Side-chain swaps in a minibinder against an AsnC-type protein

The target was a bacterial HTH AsnC-type domain-containing protein.

Target sequence: MKLDKTDLKILEILQNNGRITNAELAQKIGISPPPALDRVRKLEKAGIIKKYAAIIDPQSVGIKMFAFVEVTLRIHGSRAVKDFLEAALKLEEVLECHHVTGDADFLLKIAVGNILIYEKLLLNKLLELPQIQHLKTLVVLSSPKIETAIAVNNNDESGSEKT

Starting binder sequence: RTLSFQATKKGATLKAIVTEDGFVIDVNAKDRATAKDNVRAFSVAFRAWLASESDVDVVVDLDLDLLDN

Computed backbone of the complex, before any changes:
């Protein structure tokens, strides 16, 4: 599916307000509501819009600690990676798992209520992961910026548009 | 104040630096049982450090092989 300027504008708006009404969306993009809805449905069906989700305040639900965990595996073959991922991806405390370049093999983002709960997670779950050689935990002190919206107009060298 | 902690067992080390704002923990997990013992040793020291109201920096360096026998 090829994205035009109207589609990119829809994506920009929806990334910042997923509860916008179709009428308000249509007004902002300068078309009538029926074709606006059709475009949104196409973006959803194509998998370009993957899902809608609320972003919550972690402290309000008892999550007071985020940490990044650098994981180094003992062995770097495809089977070792598969075994590690099968176990790591089941942990609900793990919000993100990235296969990275550099000295570590994976970077996990973890959310827990506090450091004492993290201790139990380390003892009972993280150290039980297969093929672990090293775990290095970096606690998040603050998160001055967390941004889910992806800028869409800088990645498309479209022609001129009249306003 | 800080807690600087190291525990070693069978050549495998846990190193940790804890401040008021957070911590870094580096665990050698080559042997699971040894890593768990080092984490448990850290947990004891950390809970004692949390309960302390002292403003001084604390340094702990344990050789668990010497404590087991």
């Amino acid at each position: 599916m090829k994205l035009d300027k109207t589609d990119l504008k829809i994506l920009e708006i929806l990334q910042n307000n997923g509860r916008i009404t179709n009428a308000e969306l249509a007004q902002k993009i300068g078309i009538s509501p029926p074709p606006a809805l059709d475009r949104v449905r196409k973006l959803e069906k194509a998998g370009i819009i993957k899902k809608y989700a609320a972003i919550i305040d972690p402290q309000s639900v008892g999550i007071k600690m985020f940490a990044f965990v650098e994981v180094t595996l003992r062995i770097h073959g495809s089977r070792a990676v598969k075994d590690f991922l099968e176990a790591a991806l089941k942990l609900e405390e793990v919000l993100e798992c990235h296969h990275v370049t550099g000295d570590a093999d994976f970077l996990l983002k973890i959310a827990v209520g506090n450091i004492l709960i993290y201790e139990k997670l380390l003892l009972n779950k993280l150290l039980e992961l297969p093929q672990i050689q090293h775990l290095k935990t970096l606690v998040v002190l603050s998160s001055p910026k967390i941004e889910t919206a992806i800028a869409v107009n800088n990645n498309d060298e479209s022609g001129s548009e009249k306003t | 104040r800080t807690l600087s902690f190291q525990a070693t067992k069978k050549g495998a080390t846990l190193k940790a630096i804890v401040t008021e704002d957070g911590f870094v923990i580096d665990v050698n997990a080559k042997d699971r049982a040894t890593a768990k013992d080092n984490v448990r040793a850290f947990s004891v020291a950390f809970r004692a450090w949390l309960a302390s109201e002292s403003d001084v920096d604390v340094v702990v360096d344990l050789d668990l092989d010497l404590l087991d026998n």

Nothing was measured in a laboratory: the structures were predicted, and each effect was judged from the computed interface.

The first round combined two binder swaps, Asp21→Tyr and Val27→Trp. Asp21, in a loop, had rested against target Leu141, while Val27, in the third strand, had shared a backbone hydrogen bond with target Leu135. The pair scored below the starting design and was dropped. The variant could not be placed reliably on the target. Tryptophan may have been too bulky for the strands to pair, but neither swap was tested alone.

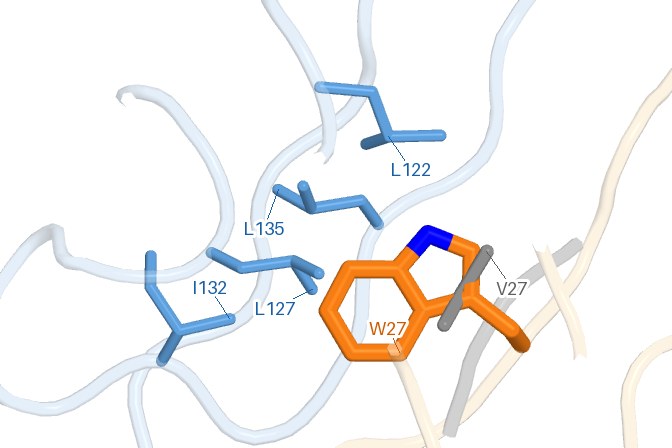
Val27→Trp beside target Leu122, Leu127, Ile132 and Leu135, with the old side chain gray, the new one orange and target residues blue. In every panel, a dashed line is a polar contact in that particular model; the description keeps to bonds found in a majority of the models.

Round two made the swap Ile25→Lys in the same strand, where the isoleucine backbone had bonded to that of target Thr137. The predicted effect was strongly negative, and no dependable binding arrangement emerged. Lysine can form the same backbone bond, so the likely cost lay in burying a charge among nonpolar side chains.

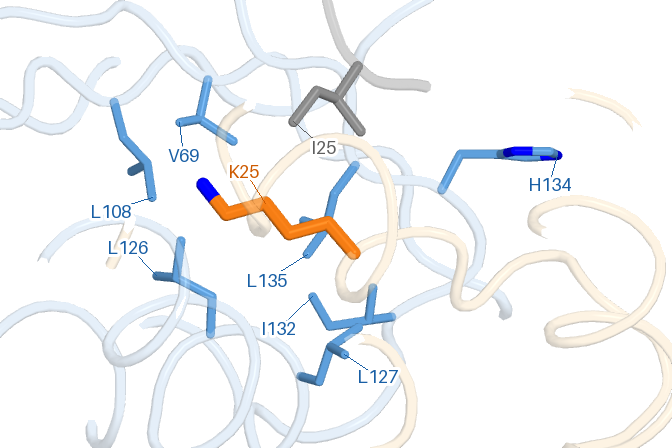
Ile25→Lys, laid onto the earlier design's pose, with target residues including Val69, Leu108, Leu127 and Leu135.

Round three paired Asp21→Met, beside target Leu141, with Ala29→His at the end of the third strand. Ala29 had touched target Ile132 and made hydrogen bonds through its backbone to target Arg74 and Gln133. The variant was a poorer predicted binder. Its placement was uncertain; the histidine ring may have crowded the strand's end, though methionine could also have contributed.

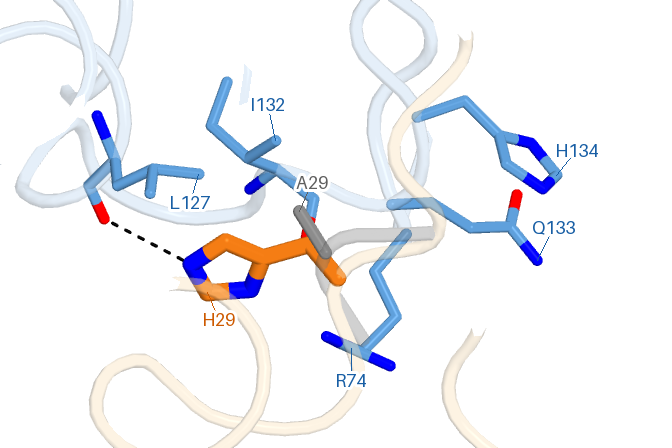
Ala29→His with target Arg74, Leu127, Ile132, Gln133 and His134.

In round four, Phe23→Glu replaced a third-strand ring that had nestled among target Met65, Ile115, Tyr118, Thr137 and Val139, its backbone paired with Val139. The variant scored far below the start. No trustworthy complex was obtained, probably because a carboxylate is costly to strip of water and cannot fill a largely hydrophobic pocket as a ring does.

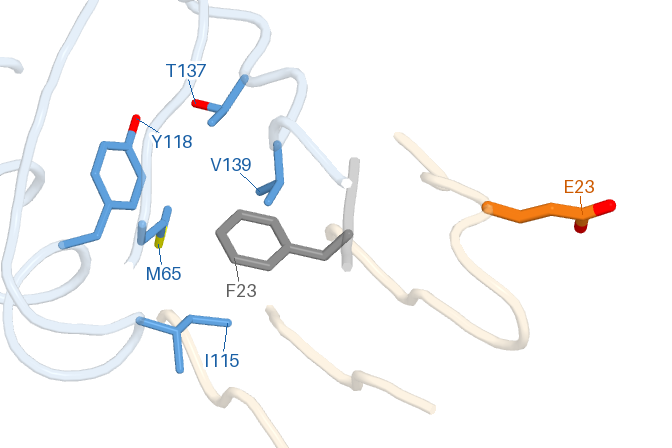
Phe23→Glu, laid onto the earlier design's pose, among target Met65, Ile115, Tyr118, Thr137 and Val139.

Round five introduced Lys36→Phe in the binder's first helix. The lysine had lain against target Leu123 and Leu127 and formed a salt bridge with target Glu128. The calculation disfavored the swap and left the new contacts unresolved. Lysine plausibly suited this spot by offering both a flexible hydrocarbon stem and a charged tip, whereas phenylalanine offered only nonpolar surface.

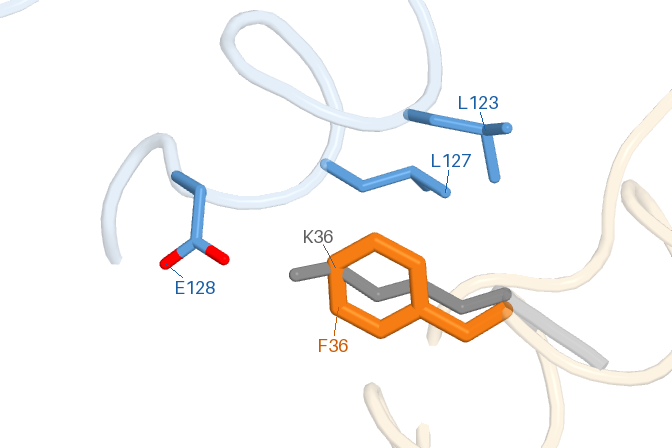
Lys36→Phe beside target Leu123, Leu127 and Glu128.

Round six brought Ile25→Tyr and Asn28→Val to the third strand. Ile25 had paired with the backbone of target Thr137, and Asn28 had only grazed target Gln133 and His134. Together the swaps were predicted to impair binding severely, leaving the binder without a clear position. Given the earlier lysine result, position 25 was the likelier cause, perhaps lacking room for a large ring with a polar tip, but the valine could not be excluded.

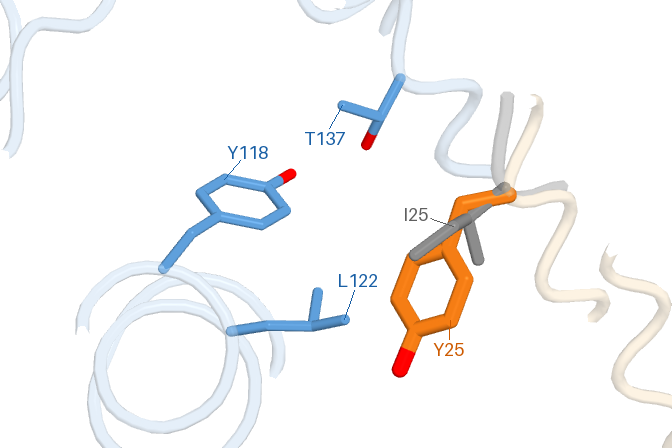
Ile25→Tyr near target Tyr118, Leu122 and Thr137.

In round seven, Asp26→Ser shortened a strand residue that had leaned on target Lys136. The predicted effect was neutral, so the start remained the best design so far. Serine merely brushed target His134, Leu135 and Lys136. Binder Ile25 gained contact with target Thr137, while binder Lys30 lost its backbone bond to target Gln133. The negative charge appeared dispensable.

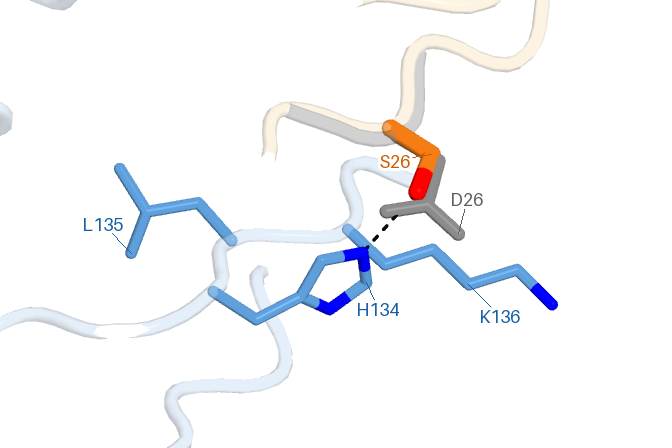
Asp26→Ser opposite target His134, Leu135 and Lys136.

Round eight tested Arg32→Thr in the first helix. Arginine had hydrogen-bonded to the backbone of target Leu127 and Glu128 and lain against Glu128 in a salt bridge. The variant scored level with the start and was not kept. Threonine retained a bond to Leu127 and packed against it, perhaps offsetting the missing bridge. Elsewhere, binder Ala29 lost contact with target Ile132, and binder Lys30 its bond to target Gln133.

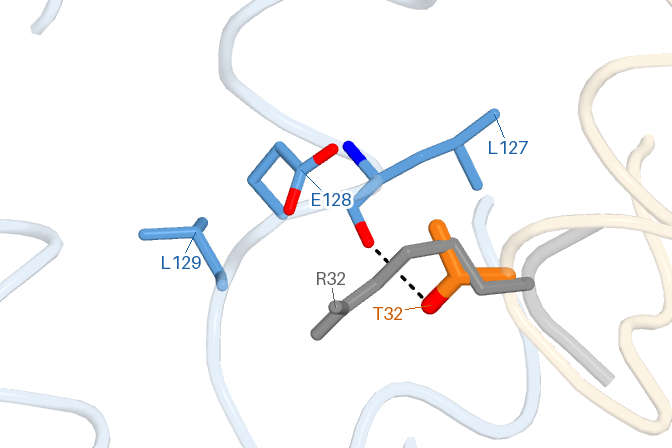
Arg32→Thr beside target Leu127, Glu128 and Leu129.

The ninth round made the swap Val24→Gln at a strand position that had touched target Leu138. The calculation had no clear preference, and valine stayed. Glutamine reached the same leucine, suggesting that this contact did not require a wholly nonpolar residue, although binder Arg47 lost its contact with target Leu116.

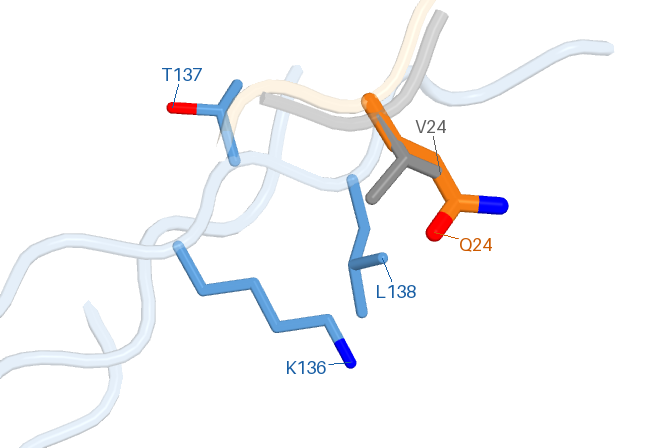
Val24→Gln with target Lys136, Thr137 and Leu138.

Round ten combined Asp26→Leu and Val27→Gln. The aspartate had contacted target Lys136, and the valine had paired with the backbone of target Leu135. This was a much poorer predicted binder, with no reliable docking arrangement. A polar amide at position 27 may have been ill suited to the nearby target leucines, but its effect could not be separated from that of Asp26→Leu.

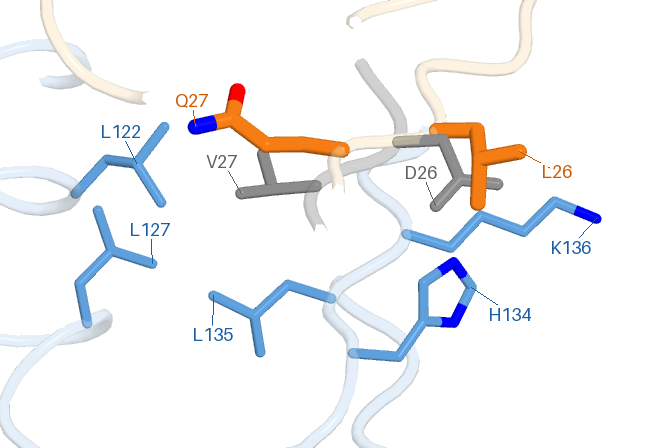
Val27→Gln and Asp26→Leu near target Leu122, Leu127, His134, Leu135 and Lys136.

In round eleven, Ala29→Gln enlarged the residue that had touched target Ile132 and bonded through its backbone to target Arg74 and Gln133. The predicted effect was negative. The complex was too uncertain to inspect, but this result and the histidine variant both suggested that a larger polar side chain fitted poorly here.

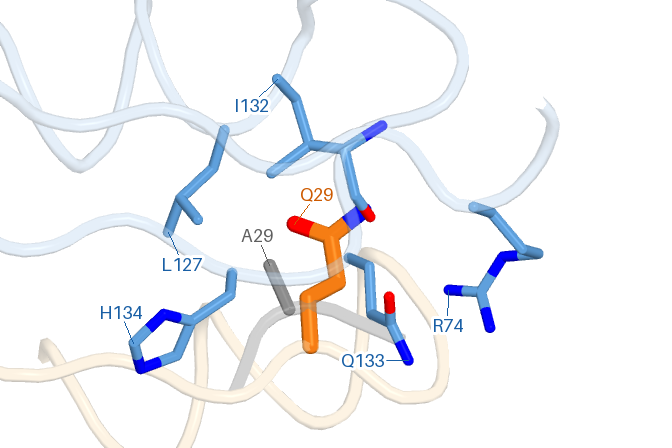
Ala29→Gln with target Arg74, Leu127, Ile132, Gln133 and His134.

Round twelve joined Ala29→Val, at that same site beside target Ile132, with Phe46→Leu in the first helix, where the ring had covered target Ile115 and Leu116. The variant scored far above the start and became the best design so far. Val29 kept alanine's interactions and added packing against target Gln133, while Leu46 kept both of phenylalanine's partners. Binder Val18 now reached target Ile115, and binder Ile25 reached target Tyr118. Binder Asp26 shifted from target Lys136 to His134, and binder Lys30 lost its bond to target Gln133. A compact branched residue on the strand and a smaller one on the helix may have let the surfaces settle together, though neither swap could be credited alone.

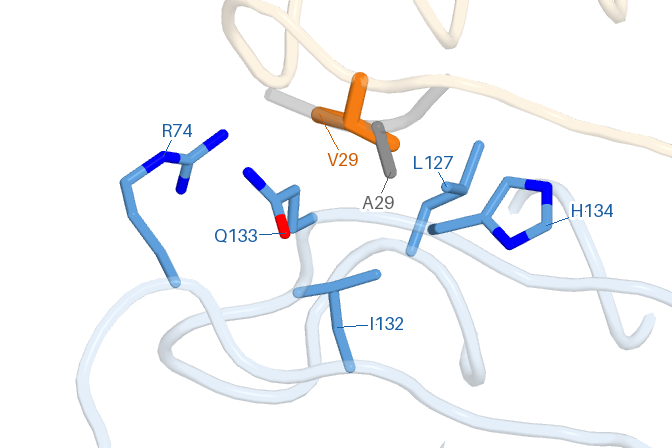
Ala29→Val with target Arg74, Leu127, Ile132, Gln133 and His134.

Round thirteen added Asp37→Glu and Val39→Ala to this design's first helix. Asp37 had no consistent partner on the target, whereas Val39 had touched target Leu122 and Leu123. Predicted binding was essentially unchanged, and neither swap was retained. Glu37 still lacked a partner, and Ala39 only skimmed the target. Binder Asn28 lost contact with target His134, but binder Val27 and Lys36 gained contact with target Leu122 and Leu127, respectively, possibly compensating for the smaller side chain.

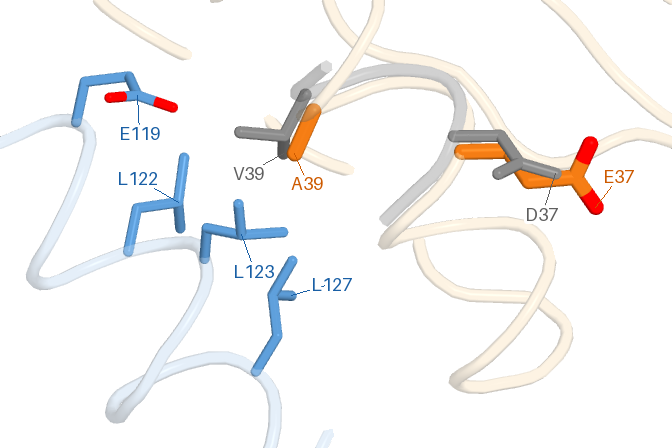
Val39→Ala and Asp37→Glu with target Glu119, Leu122, Leu123 and Leu127.

In round fourteen, Phe42→Trp changed a first-helix residue that had made no lasting contact with the target. The swap was predicted to improve binding and was carried forward. Tryptophan lay against target Ile115 and Glu119, so its larger double ring probably spanned a gap that phenylalanine had left open.

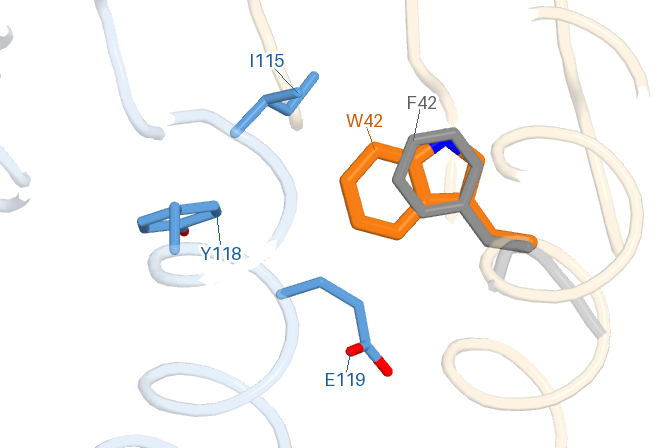
Phe42→Trp beside target Ile115, Tyr118 and Glu119.

Round fifteen tested Asp21→Glu in the loop, where aspartate by then only grazed target Leu141. The variant scored about the same as the best design so far and was set aside. Glutamate made equally faint contact, its extra length apparently finding nothing more to engage.

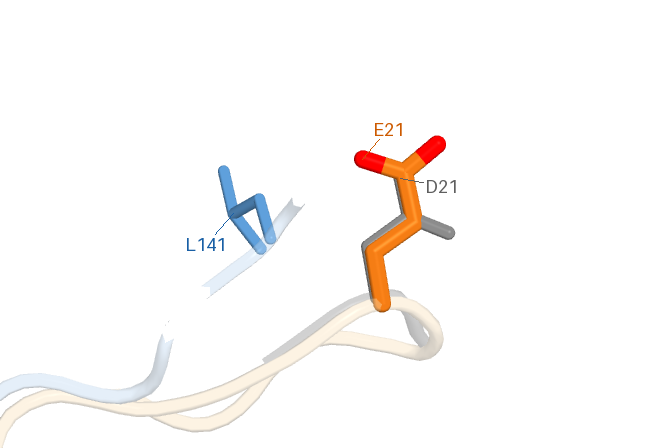
Asp21→Glu near target Leu141.

Round sixteen made the swap Ala12→Ser in the binder's second strand, at a position with no regular target contact. The calculation favored it, and it was kept. Serine did not engage the target either, although binder Lys36 gained packing against target Leu127. An indirect adjustment of the binder was possible, but the contacts did not establish a cause.

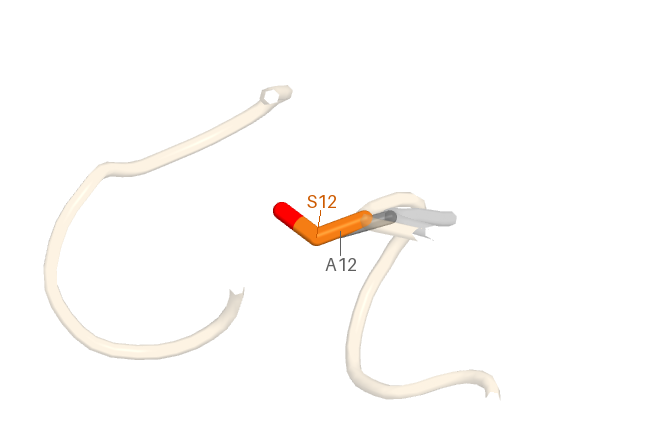
Ala12→Ser, with no target residue close enough to be drawn.

In round seventeen, Asp21→Ala removed the charge from the loop residue that had brushed target Leu141. The predicted effect was negligible, and aspartate stayed. Alanine touched the leucine just as lightly, which suggested that the interface depended little on this side chain.

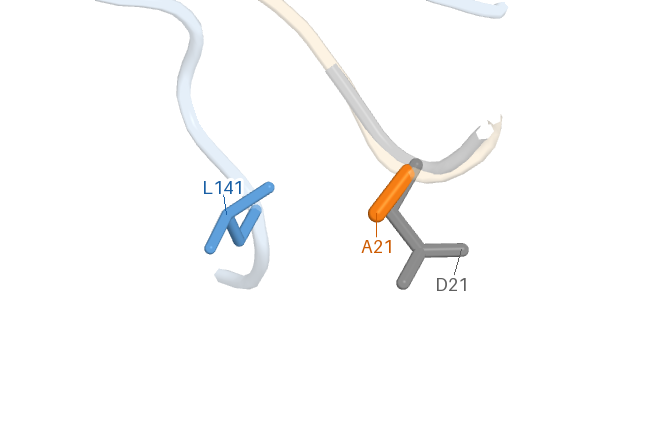
Asp21→Ala near target Leu141.

Round eighteen introduced Leu46→Met where the helix met target Ile115 and Leu116. The variant was a comparable predicted binder and was not adopted. Methionine kept both contacts and also reached target Glu119; either medium-sized nonpolar side chain seemed to cover the patch adequately.

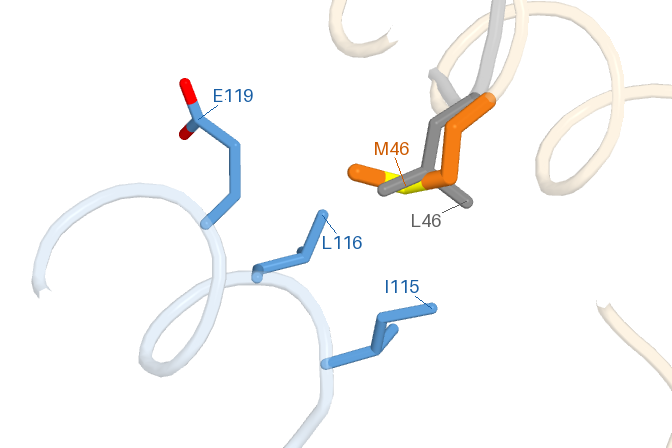
Leu46→Met beside target Ile115, Leu116 and Glu119.

Round nineteen combined Asn38→Val and Arg40→Glu in the first helix. Asn38 had lacked a steady partner, and Arg40 had rested on target Leu123. The pair scored level with the best design so far and was not kept. Val38 found no partner, while Glu40 still touched Leu123, suggesting that the side chain's stem mattered more than its charge. Target Leu127 exchanged contact with binder Lys36 for Val39, and binder Trp42 lost a contact with target Tyr118.

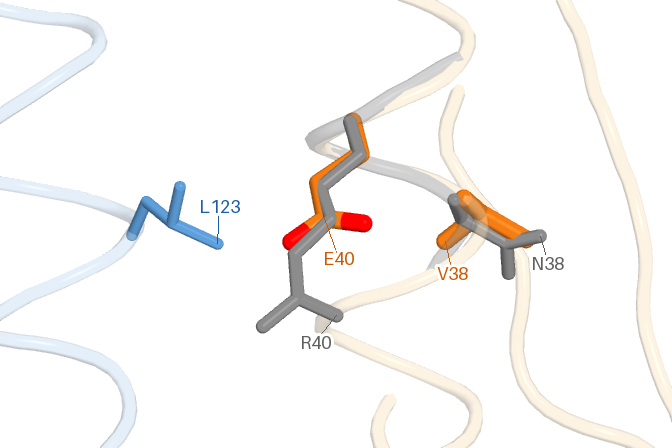
Arg40→Glu and Asn38→Val with target Leu123.

The best design overall came from round sixteen. It carried Ala12→Ser, Ala29→Val, Phe42→Trp and Phe46→Leu, scored far above the start, and had a confidently predicted interface.

Final binder sequence: RTLSFQATKKGSTLKAIVTEDGFVIDVNVKDRATAKDNVRAWSVALRAWLASESDVDVVVDLDLDLLDN

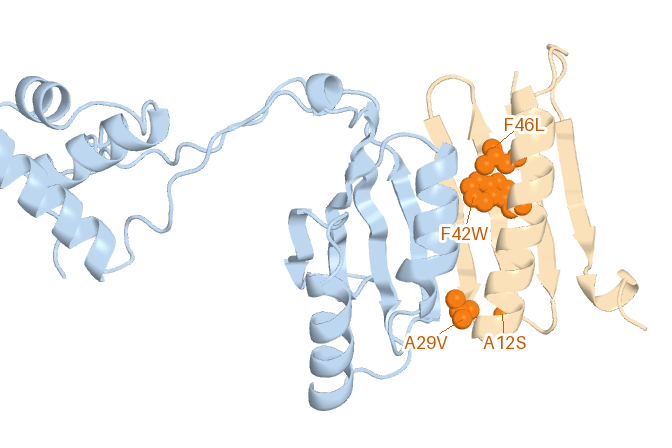
The whole final complex, with the target pale blue, the binder pale orange and side chains that differ from the start as orange spheres.

Taken together, the predictions favored a binder that paired one strand with the target's, using backbone bonds from binder positions 23, 25, 27 and 29 to target Val139, Thr137, Leu135 and Gln133. The preferred side chains there were nonpolar: an aromatic ring at 23 for the pocket around target Ile115 and Tyr118, and compact branched residues at 25, 27 and 29. Glutamate at 23, lysine at 25 and glutamine at 29 were each disfavored alone, and double swaps that put bulky or polar residues at 25, 27 or 29 also scored lower.

Alongside that strand, the predictions favored a helix covering target Ile115, Leu116, Leu122, Leu123 and Leu127. It scored best with a large aromatic residue at binder position 42, leucine or methionine at 46, and lysine rather than phenylalanine at 36, within reach of target Glu128. Binder Arg47 formed a salt bridge with target Glu119 but was never varied, and Ser12 was favored for reasons that remained unclear. Binder positions 21, 24, 26, 32 and 37 to 40 each accepted at least one swap with little predicted effect, making them more promising places for variation than the nonpolar face of the paired strand.